Nanobody substitutions against TagF

The target is TagF, a protein from Paracoccaceae associated with the type VI secretion system. Its binding site spans helices, strands and loops, mixing hydrophobic side chains with many acidic ones.

Target sequence: MAGGFGAFGKMPAVGDFFRIAPPPGFVEAWDPWLQQALLTGQQAFGGGWDAVYMSAPIWRFTLAAGVAGPTSVIGVLMPSVDRVGRRFPLTLACGMAPGPIGPVHFANDALFEALEDLALAALDDGMTRDKLAEGLAPLPAPVRPGALTRLARAGQTVIGIGASPLQAGLAAAHIGAIAGGQSLWSAELNGRSRLMLCSGLPGMAEIPAVFDVAAAAWNEEVGA

Starting nanobody: QWQLVESGGGLVQAGGSLRLSCTASGFTGRILFMGWYRQTAGNEREWVAFIFGESAIAYADSVKGRFTISRDNAKNTVYLQMNSLKPEDTAVYYCAAYELKSGRQNVYWGQGTPVTVSS

Co-folded model of the target and the binder:
């Protein structure tokens, strides 16, 4: 069944910002946040900013309802530019009914791969807004795994029974115990996996980590 | 069995020109960008120029107006035309390519091509 995926941002074939059926209320929250994120990145990285931005990973994200509009949102965020080279990311996203974001985020690798491939194709010379819309239309709805059935503990033993993958179900149980209004982010670059769980959208302290998998916020340089 | 094959480095006098090239082959994923970094002894690698997608271009401030990056999309080859070279442009120049394959994102580096600009 079709997932109702849309887009927001910039791509090289278009001279200005564009939208394709974004989730209701999403752009009103997302656009100001991205503008702030770009300013924060410029301040944090100074003269190195263009290289950091252009080489930032594509992020997979899942937002709880209320974080960026009334629905939960799942999508990808990729560095992009417009026709004259002005930097602004491209977002591909779809709205979902409210619910735990952890299970959805970790159950949709194939969908995220398709979104990443389409986002990257938006950078090709032959790509247009209409062709991007055609690519979005057949994308399936996100898989929504069933609730993890948990058995009561017997002493120090915890038994989990539920939908595969079970690791995602256990992570979702812990994430689901945290108050709503969260966003979950994942990326991999050069074999380095990054996972970020934020209250709301990433703030000024987290933004350098969004653009740079080696940023101090990740503590990766301590063990190098 | 991917490859990044660089060429075009060498010795040139200040004010001169060089053209570097880098051909990406053997990649099975999609290339997000290709570009150039440079490194002088004792320093970190410094970004020089990127071509993002097929035609979106960015330059470091230190080379704007003197260097031009271009791409032959049919051959996955990028060129760096370096004009008005200065002794401070002396470095080993590295080609970089960013590949996305099956959800995995990787940056690959060429072996480097030395450029020496004499005064």
């Amino acid at each position: 069944m079709a997932g109702g995926f849309g887009a927001f941002g910039k791509m090289p074939a278009v001279g200005d910002f564009f939208r394709i059926a974004p989730p209701p209320g999403f752009v009103e929250a997302w656009d100001p946040w991205l503008q702030q994120a770009l300013l924060t990145g410029q301040q944090a990285f100074g003269g190195g900013w263009d290289a950091v931005y252009m080489s930032a990973p594509i992020w997979r994200f899942t937002l709880a309802a209320g974080v960026a509009g009334p629905t939960s949102v799942i999508g990808v965020l990729m560095p992009s530019v417009d026709r004259v080279g002005r930097r602004f990311p491209l977002t591909l996203a779809c709205g979902m009914a409210p619910g735990p974001i952890g299970p959805v985020h970790f159950a949709n690798d194939a969908l995220f791969e398709a979104l990443e491939d389409l986002a990257l194709a938006a950078l090709d010379d032959g790509m247009t807004r209409d062709k991007l819309a055609e690519g979005l239309a057949p994308l399936p709805a996100p898989v929504r795994p069933g609730a993890l059935t948990r058995l009561a503990r017997a002493g120090q033993t915890v038994i989990g029974i539920g939908a595969s993958p079970l690791q995602a179900g256990l992570a979702a149980a812990h994430i689901g115990a945290i108050a709503g209004g969260q966003s979950l982010w994942s990326a991999e670059l050069n074999g380095r996996s990054r996972l970020m769980l934020c209250s709301g959208l990433p703030g000024m302290a987290e933004i350098p980590a969004v653009f740079d998998v080696a940023a101090a916020a990740w503590n990766e340089e301590v063990g190098a | 069995q991917w490859q990044l094959v660089e060429s075009g480095g060498g010795l040139v006098q200040a004010g001169g020109s060089l053209r570097l090239s880098c051909t990406a082959s053997g990649f099975t994923g999609r290339i997000l960008f290709m570009g150039w970094y440079r490194q002088t002894a004792g320093n970190e690698r410094e970004w020089v120029a990127f071509i993002f997608g097929e035609s979106a271009i960015a330059y470091a401030d230190s080379v704007k107006g003197r260097f031009t990056i271009s791409r032959d999309n049919a051959k996955n080859t990028v060129y760096l035309q370096m004009n008005s070279l200065k002794p401070e442009d002396t470095a080993v120049y590295y080609c970089a390519a960013y590949e996305l394959k099956s959800g995995r994102q990787n940056v690959y580096w060429g072996q480097g091509t030395p450029v020496t600009v004499s005064s």

All structures and effects described here come from computation, not measurement. Numbering runs sequentially along each chain, not by an antibody scheme. Each step alters the template, meaning the best binder so far.

Step 1 changes leucine 32 to glutamate in CDR1, the first binding loop. The leucine rests against the target's Leu120. Will the target be bound less tightly?

Prediction: Yes, far less tightly, and the template stands. No reliable binding pose emerges, probably because a negative charge suits neither hydrophobic Leu120 nor its acidic surroundings.

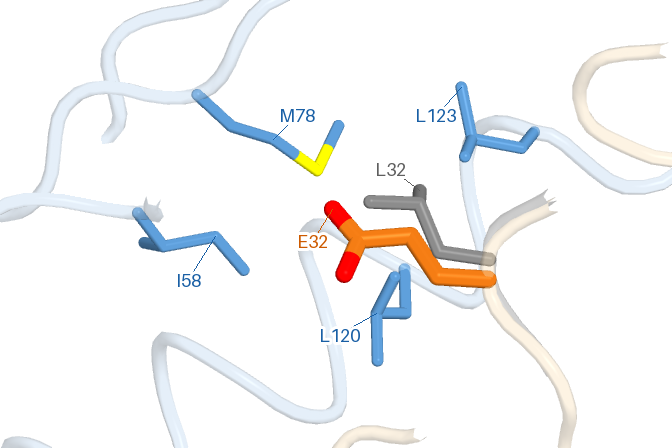
Leucine 32 to glutamate, with the old side chain gray, the new one orange, and target residues Ile58, Met78, Leu120 and Leu123 blue. Each close-up shows one of several predicted models, with close polar atoms joined by dashes; some don't hold up in repeat predictions, and the text doesn't count them.

Step 2 changes phenylalanine 52 to lysine in CDR2. The ring contacts the target's Met54, Pro79, Ser80 and Leu123. Is this bad news for binding?

Prediction: No, it is good news, and Lys52 enters the template. It still meets target Met54 and Leu123, while the binder's Arg30 and Asn106 gain hydrogen bonds to the target backbone. Lysine plausibly preserves some hydrophobic packing while bringing positive charge to an acidic site.

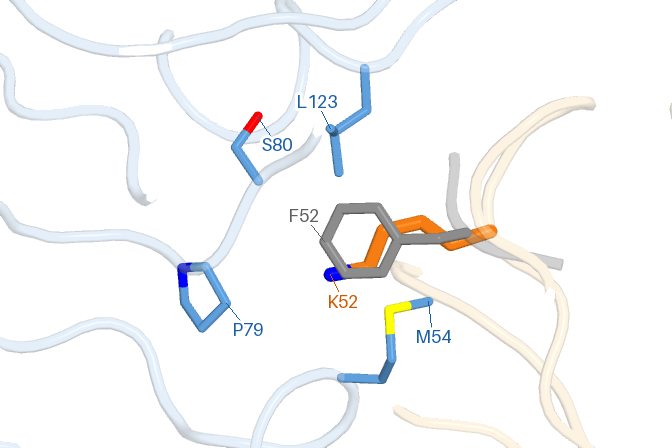
Phenylalanine 52 to lysine, with target Met54, Pro79, Ser80 and Leu123.

Step 3 changes leucine 100 to serine in CDR3. The leucine lies against the target's Glu116 and Leu120. Does the substitution raise binding?

Prediction: It does not; it lowers it sharply, so Leu100 stays. Serine only grazes target Leu120, and hydrogen bonds disappear elsewhere. It seems too short and polar to cover this patch.

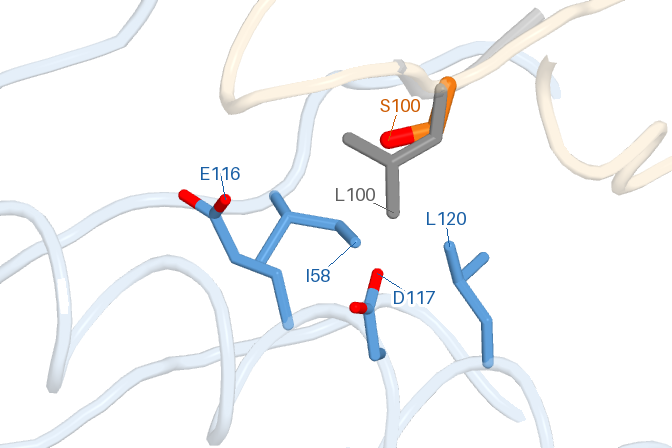
Leucine 100 to serine, with target Ile58, Glu116, Asp117 and Leu120.

Step 4 changes alanine 58 to asparagine in CDR2 and arginine 104 to tyrosine in CDR3. The originals contact the target's Asp50 and Glu188, respectively. Does binding rise?

Prediction: No, it falls steeply, and neither substitution is kept. Asn58 trades target Asp50 for a hydrogen bond to Arg87, while the tyrosine still meets Glu188. Crowding is possible, but neither change can be blamed alone.

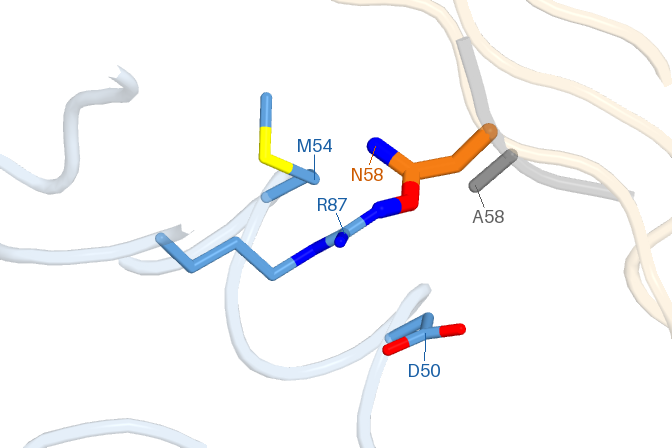
Alanine 58 to asparagine, with target Asp50, Met54 and Arg87.

Step 5 changes arginine 30 to tyrosine in CDR1. On the target, the arginine forms a salt bridge with Asp124, hydrogen-bonds to the Asp117 backbone and leans on Leu120 and Ala121. Will the target be held less tightly?

Prediction: Yes, much less tightly, so Arg30 remains. Tyrosine touches target Leu120 and hydrogen-bonds to its backbone and to Asp124. Despite those bonds, a bulky, rigid ring may fit poorly against this helix.

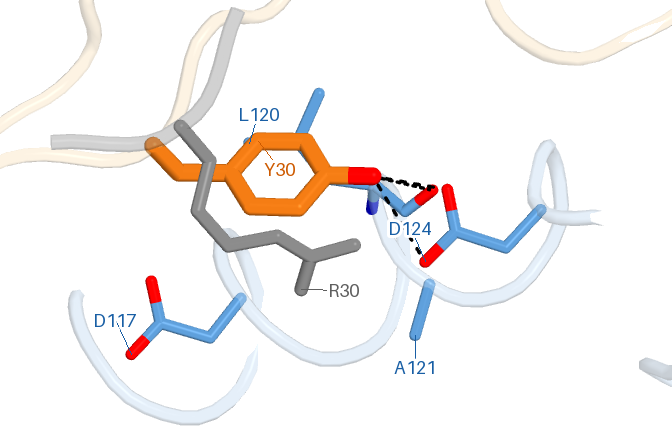
Arginine 30 to tyrosine, with target Asp117, Leu120, Ala121 and Asp124.

Step 6 changes the binder's serine 55 to glycine in CDR2. The serine just brushes the target's Pro12. Is that bad news for binding?

Prediction: Yes, it is bad news, and the template is unchanged. Glycine's backbone gains a hydrogen bond to target Asp125, so contacts do not explain the loss. Added loop flexibility might.

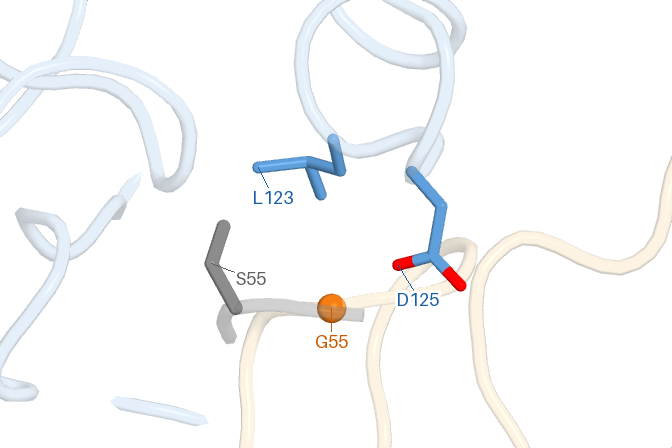
Serine 55 to glycine, with the old binder laid onto the new pose beside target Leu123 and Asp125.

Step 7 changes serine 102 to arginine in CDR3. The serine has only glancing contact with the target's Glu113. Does this strengthen binding?

Prediction: It does not; binding is about flat, and Ser102 stays. Arginine also scarcely reaches target Glu113, suggesting that an added charge offers little unless it pairs closely.

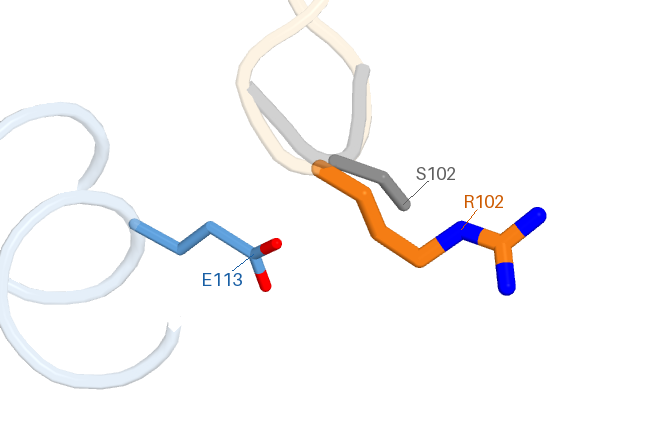
Serine 102 to arginine, with target Glu113.

Step 8 changes tyrosine 98 to glutamate and glycine 103 to tyrosine, both in CDR3. Tyr98 skims the target's Ser55, and Gly103 the target's Arg60, Glu113, Glu116 and Glu188. Does binding go up?

Prediction: No, it falls, and both are dropped. Glu98 lightly touches target Ser55 and Leu189, while Tyr103 settles against target Arg60 and Glu188. Either extra negative charge or the loss of a flexible glycine could be responsible.

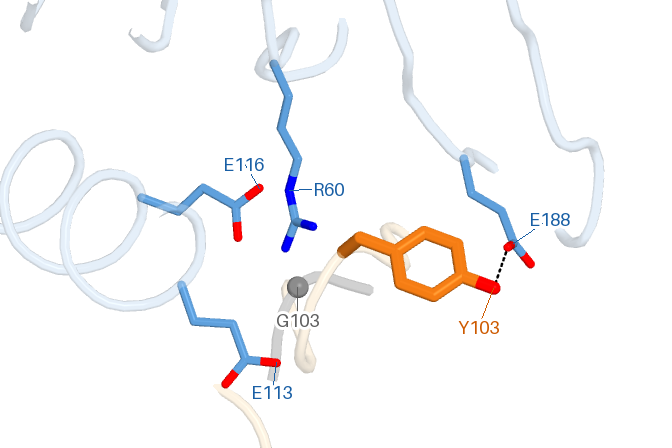
Glycine 103 to tyrosine, with target Arg60, Glu113, Glu116 and Glu188.

Step 9 changes arginine 30 to serine in CDR1, where the arginine engages the target's Asp117, Leu120, Ala121 and Asp124. Will the target be bound less tightly?

Prediction: No, about equally tightly, and the template keeps Arg30. Serine hardly reaches target Leu120, while the binder's Ser55 gains a hydrogen bond to target Asp125. The salt bridge appears dispensable, which points to the ring as the trouble in step 5.

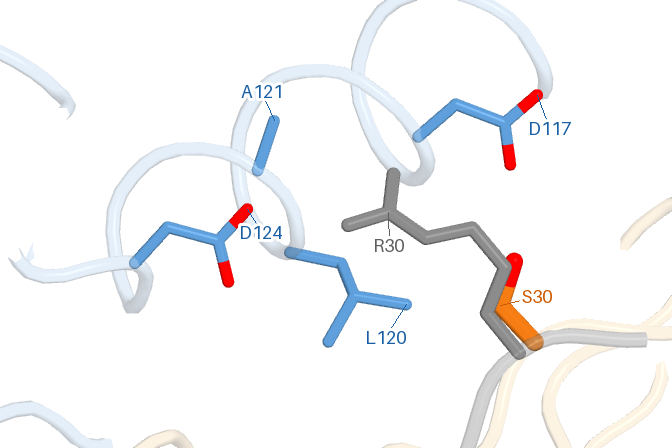
Arginine 30 to serine, with target Asp117, Leu120, Ala121 and Asp124.

Step 10 changes leucine 100 to arginine in CDR3, where the leucine sits against the target's Glu116 and Leu120. Is this bad news for binding?

Prediction: Yes, very bad news, and Leu100 is retained. The binder cannot be placed with confidence. Together with step 3, this suggests a need for hydrophobic packing here, despite the nearby acids.

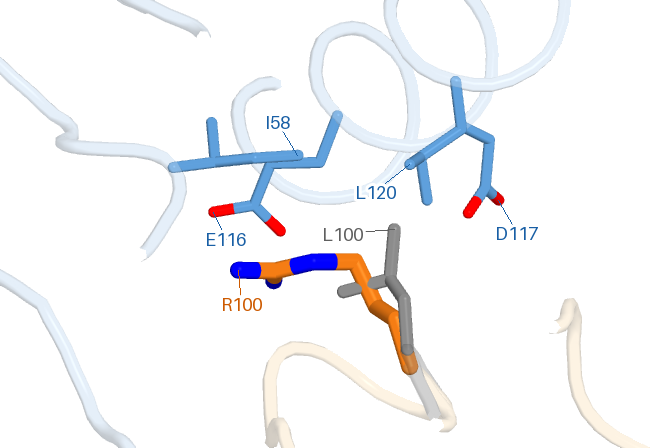
Leucine 100 to arginine, with target Ile58, Glu116, Asp117 and Leu120.

Step 11 changes glycine 103 to glutamine in CDR3. The glycine lies just within reach of the target's Arg60, Glu113, Glu116 and Glu188. Does the substitution raise binding?

Prediction: It does not; it lowers it greatly, so Gly103 stays. No dependable complex emerges. The loop may rely on a backbone shape that glycine allows; size alone is an unlikely cause, since the pair including the larger tyrosine loses less.

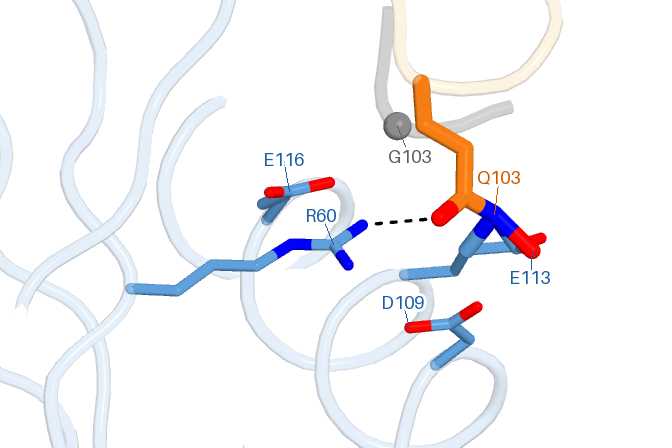
Glycine 103 to glutamine, with target Arg60, Asp109, Glu113 and Glu116.

Step 12 changes isoleucine 57 to threonine in CDR2. The isoleucine grazes the target's Arg87. Does binding rise?

Prediction: Yes, it rises, and Thr57 joins the template. Its backbone hydrogen-bonds to target Arg87, although the binder's Asn106 loses its bond to target Asn190. The smaller, more polar side chain may let the backbone approach more favorably.

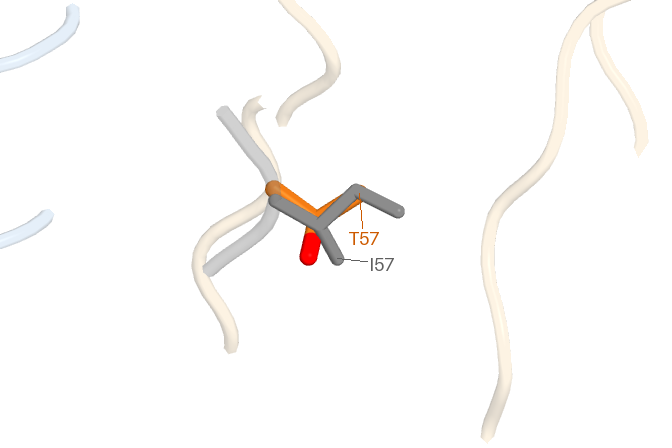
Isoleucine 57 to threonine, with no target residue close enough to be drawn.

Step 13 changes phenylalanine 33 to leucine in CDR1. The ring rests on the target's Ser55. Will the target be held less tightly?

Prediction: No, more tightly, and Leu33 is carried forward. It keeps that contact, while the binder's Glu54, Ala58 and Tyr98 gain packing against target Asp124, Met54 and Ser55, respectively. A smaller side chain perhaps lets the surfaces close together.

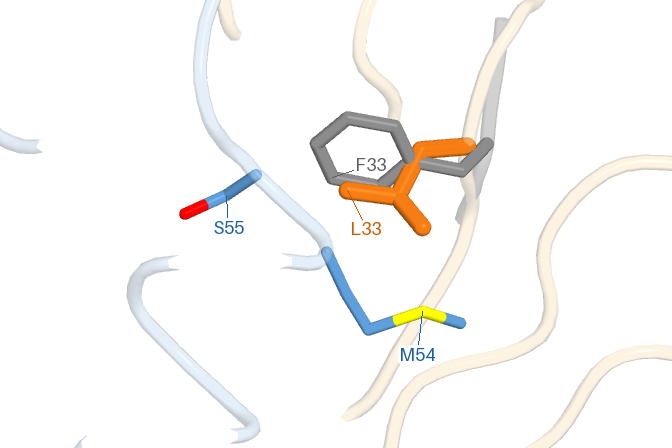
Phenylalanine 33 to leucine, with target Met54 and Ser55.

Step 14 changes leucine 32 to tyrosine in CDR1 and arginine 104 to asparagine in CDR3. The leucine contacts the target's Leu120, and the arginine now only brushes its Glu188. Is the pair bad news for binding?

Prediction: No, it is good news, and both are kept. Tyr32 lies against target Leu120, Asn104 against target Glu188, and the binder's Leu100 adds contact with target Asp117. Closer packing may explain the gain, but neither substitution can be credited alone.

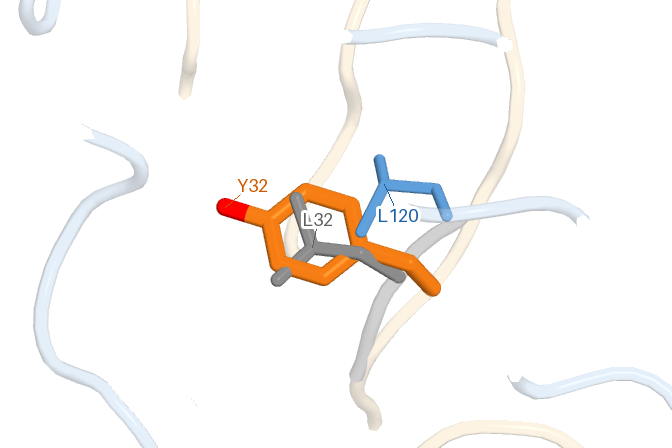
Leucine 32 to tyrosine, with target Leu120.

The best design overall carries Tyr32, Leu33, Lys52, Thr57 and Asn104. It is predicted to bind far better than the start, with a confidently modelled interface.

Final nanobody: QWQLVESGGGLVQAGGSLRLSCTASGFTGRIYLMGWYRQTAGNEREWVAFIKGESATAYADSVKGRFTISRDNAKNTVYLQMNSLKPEDTAVYYCAAYELKSGNQNVYWGQGTPVTVSS

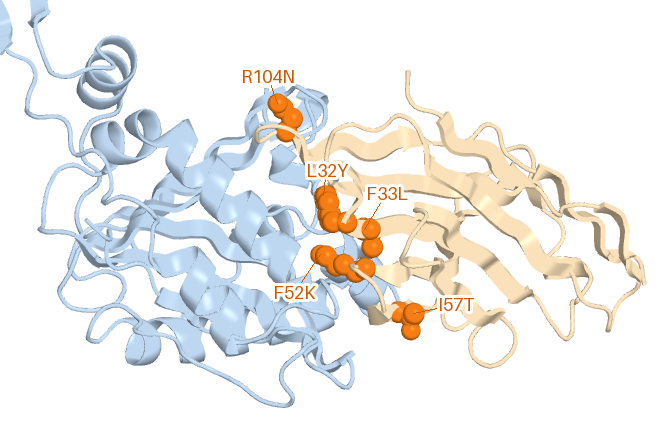
The final complex, with the target pale blue, the binder pale orange and side chains that differ from the start as orange spheres.

The predictions favor a binder that covers the target's Leu120 with nonpolar surface, using leucine at 100 and leucine or tyrosine at 32. They favor leucine at 33, threonine at 57 and lysine at 52, which in the final model hydrogen-bonds to the backbone of target Met54 and Pro79. Other contacts, untested by substitution, come from the binder's Trp47 and Phe50 around target Ala51, and from the backbones of its Gln105 and Val107 at target Asn190.

Binder positions 30 and 102 accept either serine or arginine. The predictions argue against glutamate at 32, serine or arginine at 100, tyrosine at 30, glycine at 55 and replacing Gly103. Acidic as this site is, fit appears to matter more than added positive charge.